# Nanobody mutations against an ETF alpha/FixB family protein

The target was an electron transfer flavoprotein subunit alpha/FixB family protein from Betaproteobacteria, possibly a single domain of it.

Target sequence: MKHILVIAKHNQAEALRVAAGLTLLNDAVRVIVPGPLAQTPAVTEQTEVLDFAEVPCEELADAPAPAAVIATAILESQVLYVI

Starting nanobody, numbered sequentially along the chain: QVQLQESGGGLVAAGGSLRLSCAASGNVSGINLMGWYRQAPGKERELVASISSRGTTIYADSVKGRFTISRDNAKNTVYLAMASLKPEDTAVYYCAAFARVPYGGRRGYLKLEGYWGQGTQVTVSS

Predicted starting complex, target first:
């Protein structure tokens, strides 16, 4: 079992879709969204999939110190995707 | 809500040591990351050190080897041991805690909320 971090930086719908697919391999997946999560149908659909899969999805849009949170998450993961 | 109370600041000669404490109270169950930030007059608040619930630590380059962050989970308290203090360490030191909170009505969908103490003055005389 690997700890996988997906950072949804450039294409949120694709990042979330990839995160959902990664759970099929019994790996522990978490998602960080640095900016505001888009309210598009494509993104909303993927957030519903992640909710069913119990994949934590953490939005940092208004966070007061996001760099420390991201750095800590990276240090605690074995695999990193930035999408 | 989380409340943070700092203690342990003061005046110390260069080369000396201090130990800061920060006790968290209130709804502490969501806290994942705690740490110390500092702000000198006329400067931006900057990270000094942080420690996660798993024990992962991060230090600013300016304090590596001199400061040590630690955490007592039973007391919900974080400590900063400061050694070899320099006049440039003079600042107000703020405890910070960052909690994951549910957002948007979904259990797995989280926002990060930040909580800050009122600050404790550290002054290092030359």

All structures and binding effects here were computed rather than measured, and they may be mistaken.

## 1. R54N

The R54N mutant was predicted to bind far worse than the template, which was the starting nanobody. Arg54 in CDR2 had rested against Glu76 on a target helix, and with Asn the complex could not be modelled reliably. A long, positive side chain probably suited this acidic spot better than a short, neutral one.

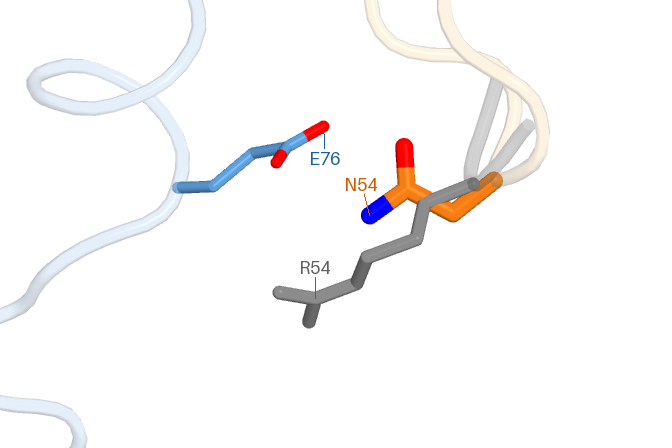
R54N laid onto the template's pose near target Glu76, with the old side chain gray, the new one orange and target residues blue. Throughout, dashed lines are the polar contacts of just the one model drawn; the discussion ignores those that don't recur across predictions.

## 2. Y103R

For Y103R, predicted binding was essentially flat, and the template was kept. Tyr103 in CDR3 had only grazed target Glu59, and Arg found no lasting partner. A few contacts faded elsewhere, including the salt bridge from binder Arg106 to target Glu48, at no evident cost.

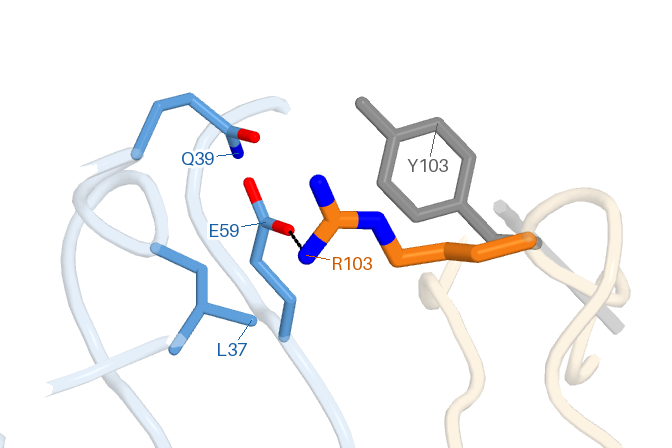
Y103R with target Leu37, Gln39 and Glu59.

## 3. T56I, L110S, L112K

With T56I, L110S and L112K together, computed affinity was far lower than the template's, and no dependable pose emerged. Thr56 in CDR2 had touched target Thr72 and Leu75 and hydrogen-bonded to Glu76. In CDR3, Leu110 and Leu112 had paired their backbones with the target strand from Cys57 to Glu59. The Leu110 side chain lay against target Glu58, and Leu112 against Leu60, Ala63 and Val69.

Losing a hydroxyl, shrinking a leucine or placing a charge in a nonpolar patch could each have done harm, and their effects could not be separated.

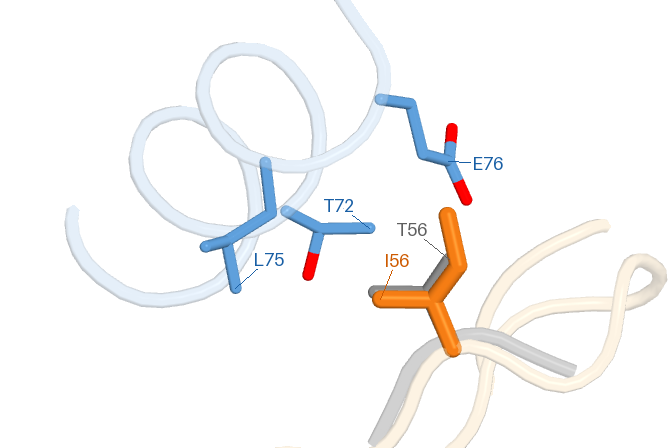
T56I laid onto the template's pose, with target Thr72, Leu75 and Glu76.

## 4. R106D

R106D was predicted to be a far poorer binder than the template. Arg106 in CDR3 had reached a target helix, hydrogen-bonding to Thr47 and forming a salt bridge with Glu48. The mutant gave no trustworthy complex, probably because Asp put a negative charge near target Glu48 and Asp51.

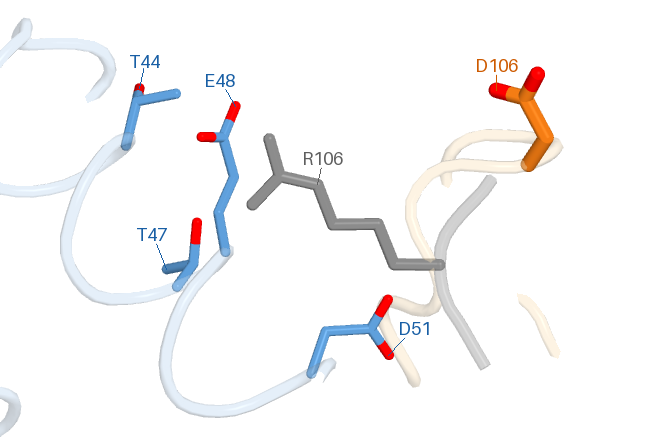
R106D laid onto the template's pose, with target Thr44, Thr47, Glu48 and Asp51.

## 5. I58N

The prediction for I58N was a steep drop in binding. Ile58 in CDR2 had covered Ala71, Thr72 and Leu75 on a target helix, whereas the Asn mutant could not be placed with confidence. A polar amide was likely a poor match for this largely nonpolar face.

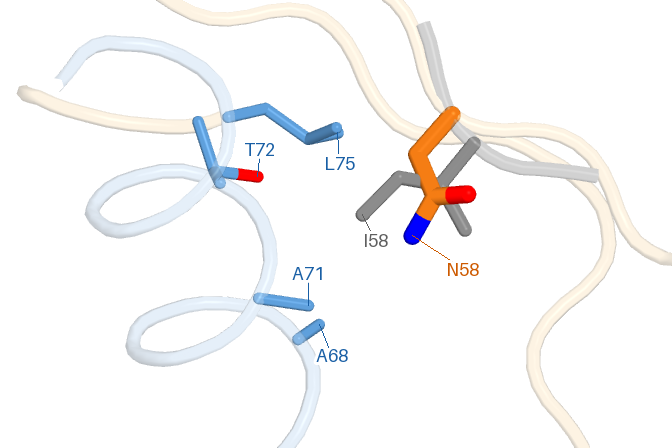
I58N with target Ala68, Ala71, Thr72 and Leu75.

## 6. I58L

I58L had a modelled affinity similar to the template's and was not adopted. Leu kept the contact with target Ala71 and traded Thr72 and Leu75 for Ala68. A branched hydrophobic side chain apparently served about equally well in either arrangement.

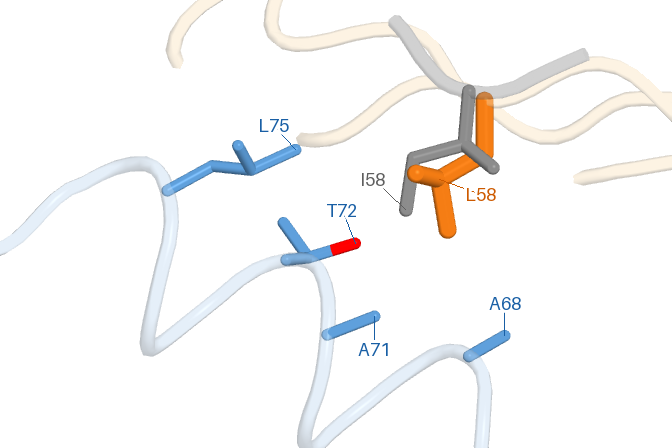
I58L with target Ala68, Ala71, Thr72 and Leu75.

## 7. I58M

The I58M mutant was expected to bind worse than the template. Met still reached target Ala71 and Leu75 but not Thr72. Elsewhere, binder Arg54 gained a salt bridge to target Glu76, and binder Leu112 lost touch with target Ala63.

These shifts did not explain the decline, since the Leu mutant had also given up Thr72. Flexible, unbranched Met may simply have fitted the helix less snugly than Ile or Leu.

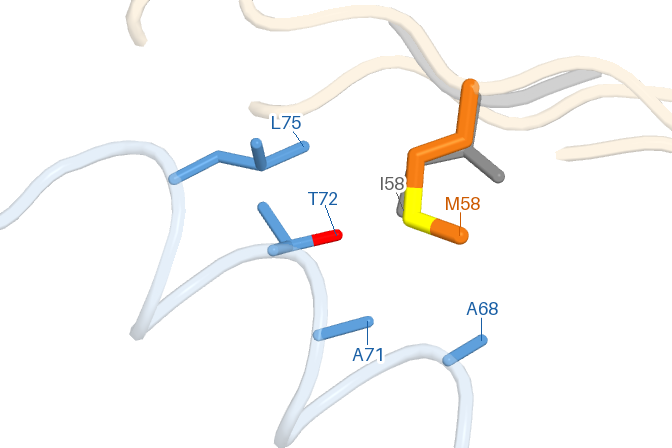
I58M with target Ala68, Ala71, Thr72 and Leu75.

## 8. T56E

For T56E, predicted binding fell sharply, and the model settled on no credible pose. Thr56 had fitted against target Thr72 and Leu75 while hydrogen-bonding to Glu76. Glu replaced that small hydrogen-bond donor with a longer acid, which Glu76 would probably repel.

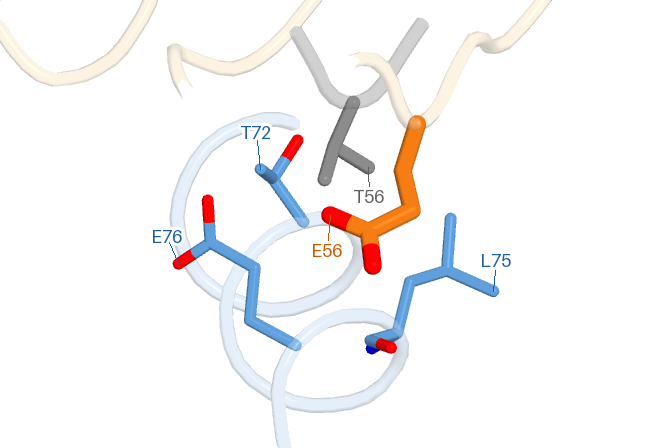
T56E with target Thr72, Leu75 and Glu76.

## 9. K111R

With K111R, computed affinity was about level, so the template stood. Lys111 in CDR3 had formed a salt bridge with target Asp62, while Arg only brushed Glu59 and Ala61. The bridge from binder Arg106 to target Glu48 also dropped out, as did the contact of binder Leu112 with target Ala63. The Asp62 pairing therefore seemed dispensable, at least with a positive charge retained.

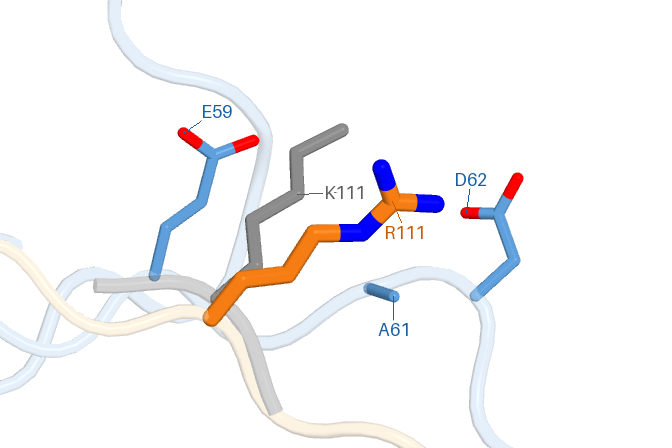
K111R with target Glu59, Ala61 and Asp62.

## 10. Y109L

Y109L was predicted to be a better binder and became the template. Tyr109 in CDR3 had touched target Leu37 and Cys57 and hydrogen-bonded to Glu59, while Leu kept only the Cys57 contact. Binder Arg106 now also leaned on target Asp51, and binder Lys111 lost its bridge to Asp62.

The contacts gave no clear reason for the gain. The smaller side chain may have let the loop settle more comfortably along the target strand.

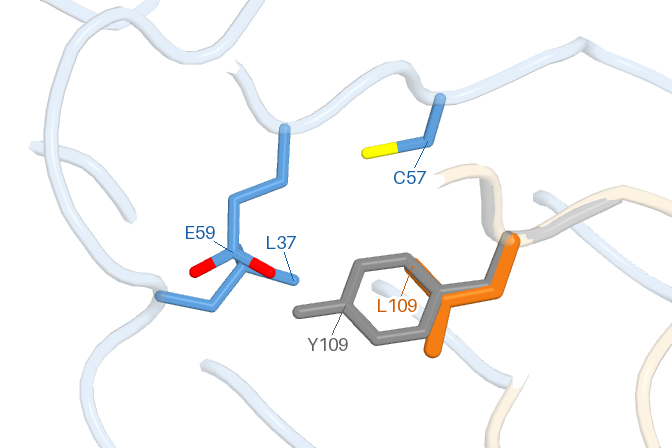
Y109L with target Leu37, Cys57 and Glu59.

## 11. S52P, R54Y, K111A

For S52P, R54Y and K111A combined, predicted binding was far below that of the Y109L template, with no convincing complex. In CDR2, Ser52 had hydrogen-bonded to target Glu76 and Arg54 had lain against it. Lys111 had only skimmed target Glu59.

Pro removed the hydroxyl and could have distorted the loop, while the other mutations each removed a positive charge facing an acidic target. None could be blamed alone.

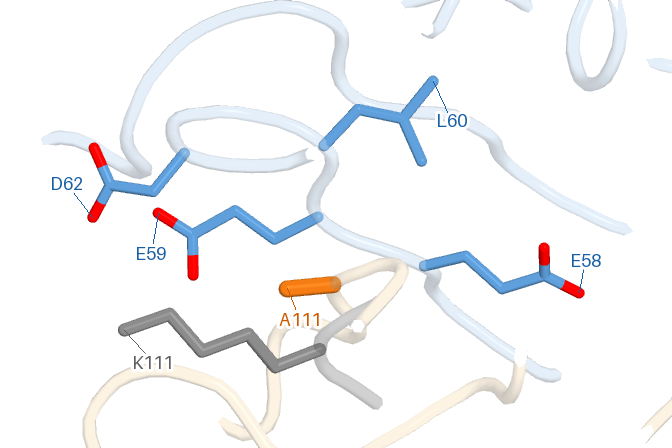
K111A laid onto the template's pose, with target Glu58, Glu59, Leu60 and Asp62.

## 12. L33F, S52T, F98W

The L33F, S52T and F98W mutant had a far lower computed affinity, and its pose was uncertain. Leu33 in CDR1 had sat against target Ala68, Val69 and Thr72, Phe98 in CDR3 against Pro64 and Val69, and Ser52 had bonded to Glu76. Every replacement was larger, so crowding along the target helix was plausible, though no single cause was isolated.

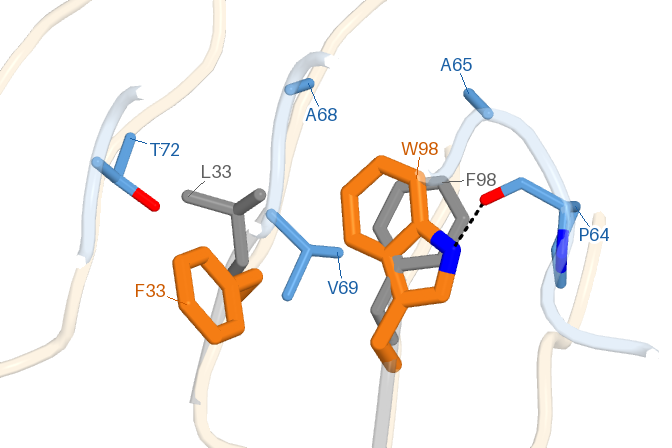
F98W and L33F with target Pro64, Ala65, Ala68, Val69 and Thr72.

## 13. Y103S

Y103S was modelled as a weaker binder than the template. In the Y109L background, Tyr103 hydrogen-bonded to target Glu59, which Ser hardly reached. Ser was probably too short to keep that bond. Tyr103 had lacked the bond when Y103R proved neutral, so this position may have mattered more once Tyr109 no longer engaged Glu59.

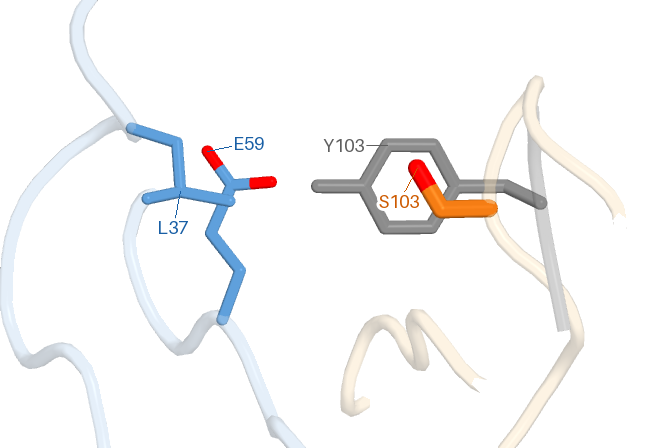
Y103S with target Leu37 and Glu59.

## 14. K111M

For K111M, predicted binding was down. Both Lys and Met made only glancing contact with target Glu59, so direct contacts did not explain the loss. Since Arg had been tolerated here, a positive charge may have helped through longer-range attraction to the acidic surface.

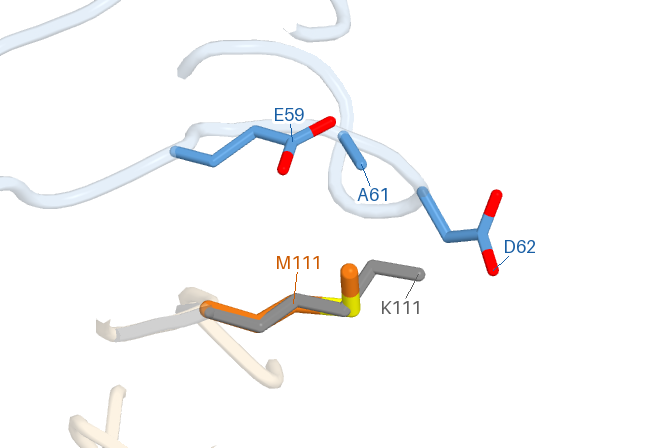
K111M with target Glu59, Ala61 and Asp62.

## 15. G114R

G114R lowered the expected affinity greatly and left no reliable pose. Gly114, late in CDR3, had lain just within reach of target Pro64. There may have been no room for Arg, or the loop may have needed glycine's backbone freedom.

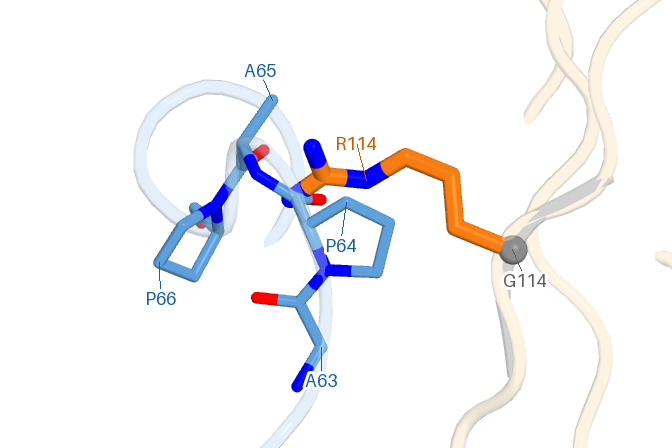
G114R laid onto the template's pose, with target Ala63, Pro64, Ala65 and Pro66.

## 16. G108Y

G108Y was predicted to bind far better and became the template, carrying Y109L with it. Gly108 in CDR3 had used its backbone to hydrogen-bond with target Asp51 and Cys57. Tyr kept those bonds and added side-chain contact with Asp51 and Glu54, and the backbone of binder Arg107 now bonded to Asp51 too.

Binder Leu33 lost contact with target Thr72, and binder Phe98 with Val69. The ring probably more than repaid this by covering surface that glycine had left bare.

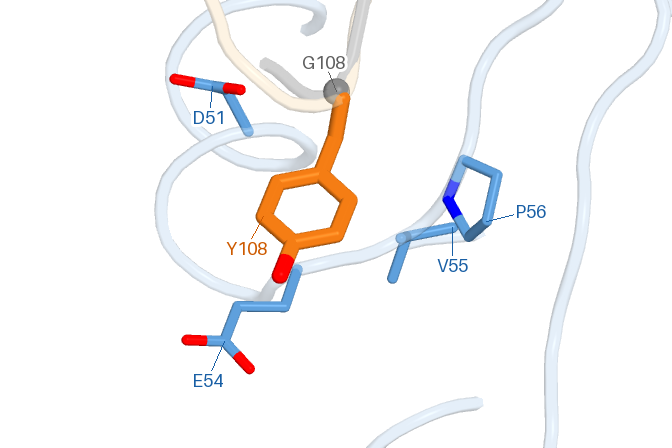
G108Y with target Asp51, Glu54, Val55 and Pro56.

## 17. F98H, R100T, K111R

With F98H, R100T and K111R, predicted binding was up, and all three entered the template. Phe98 had rested on target Pro64 and Ala65, whereas His hydrogen-bonded to their backbone and touched Ala65 and Val69. In CDR3, Thr100 kept Arg100's contact with target Glu58 without placing a positive charge near target Arg30. Arg111, like Lys, only grazed target Glu59.

Elsewhere, binder Leu33 regained target Thr72 as Ile58 lost it, Tyr108 reached target Pro56, and framework Trp116 met target Ala65. The new hydrogen bonding and the relief of repulsion were both plausible contributors, but neither was tested alone.

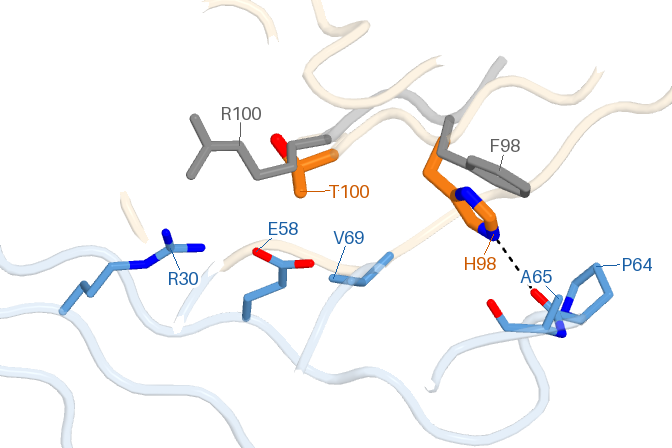
F98H and R100T with target Arg30, Glu58, Pro64, Ala65 and Val69.

## 18. H98F, R106T, Y108R

The H98F, R106T and Y108R mutant had a far lower computed affinity than the template. Phe98 still touched target Ala65 and Val69 but could not make the hydrogen bonds of His. Thr106 kept contact with target Asp51 but lost Glu48 and its salt bridge. Arg108 preserved the backbone bonds and formed a salt bridge with target Glu54, but no longer reached Pro56.

Neither that bridge nor a new contact between binder Tyr103 and target Glu59 made up for the combined changes, whose individual costs remained unknown.

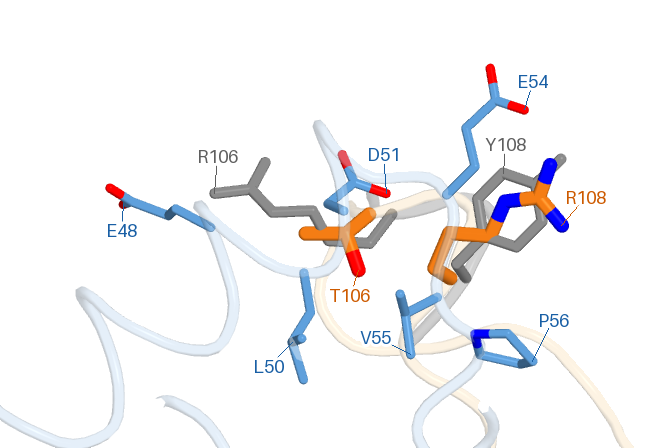
Y108R and R106T with target Glu48, Leu50, Asp51, Glu54, Val55 and Pro56.

## What this target wants from a binder

The best design was mutant 17, carrying F98H, R100T, G108Y, Y109L and K111R. It had a confidently modelled interface and was predicted to bind far better than the starting nanobody.

Final sequence: QVQLQESGGGLVAAGGSLRLSCAASGNVSGINLMGWYRQAPGKERELVASISSRGTTIYADSVKGRFTISRDNAKNTVYLAMASLKPEDTAVYYCAAHATVPYGGRRYLLRLEGYWGQGTQVTVSS

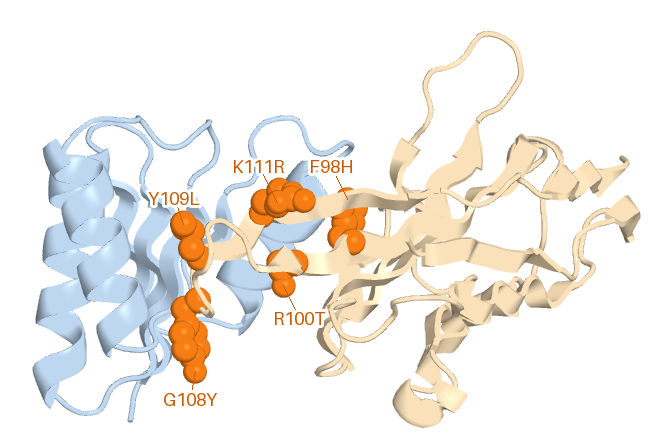
The final complex, with the target pale blue, the binder pale orange and the side chains that differ from the start as orange spheres.

The predictions favored a CDR3 whose backbone at positions 108, 110 and 112 paired with the target strand from Cys57 to Glu59. Tyr at 108, covering target Asp51 and Glu54 to Pro56, gave the largest single gain. Leu was preferred to Tyr at 109, and Leu110 and Leu112 supplied nonpolar contact. Around this core, the models favored Arg106 by target Glu48, Tyr103 bonded to target Glu59, Lys or Arg at 111, and Gly at 114. His98 and Thr100 were supported only as part of a group.

Along the target helix from Ala68 to Glu76, the favored arrangement had Leu33 and a branched hydrophobic residue at 58 on the nonpolar face, with Ser52, Thr56 and Arg54 around Glu76.

The predictions argued against acids at 56 or 106, Asn at 54 or 58, Met at 58 or 111, Ser at 103 and Arg at 114. They also disfavored enlarging positions 33, 52 and 98 together.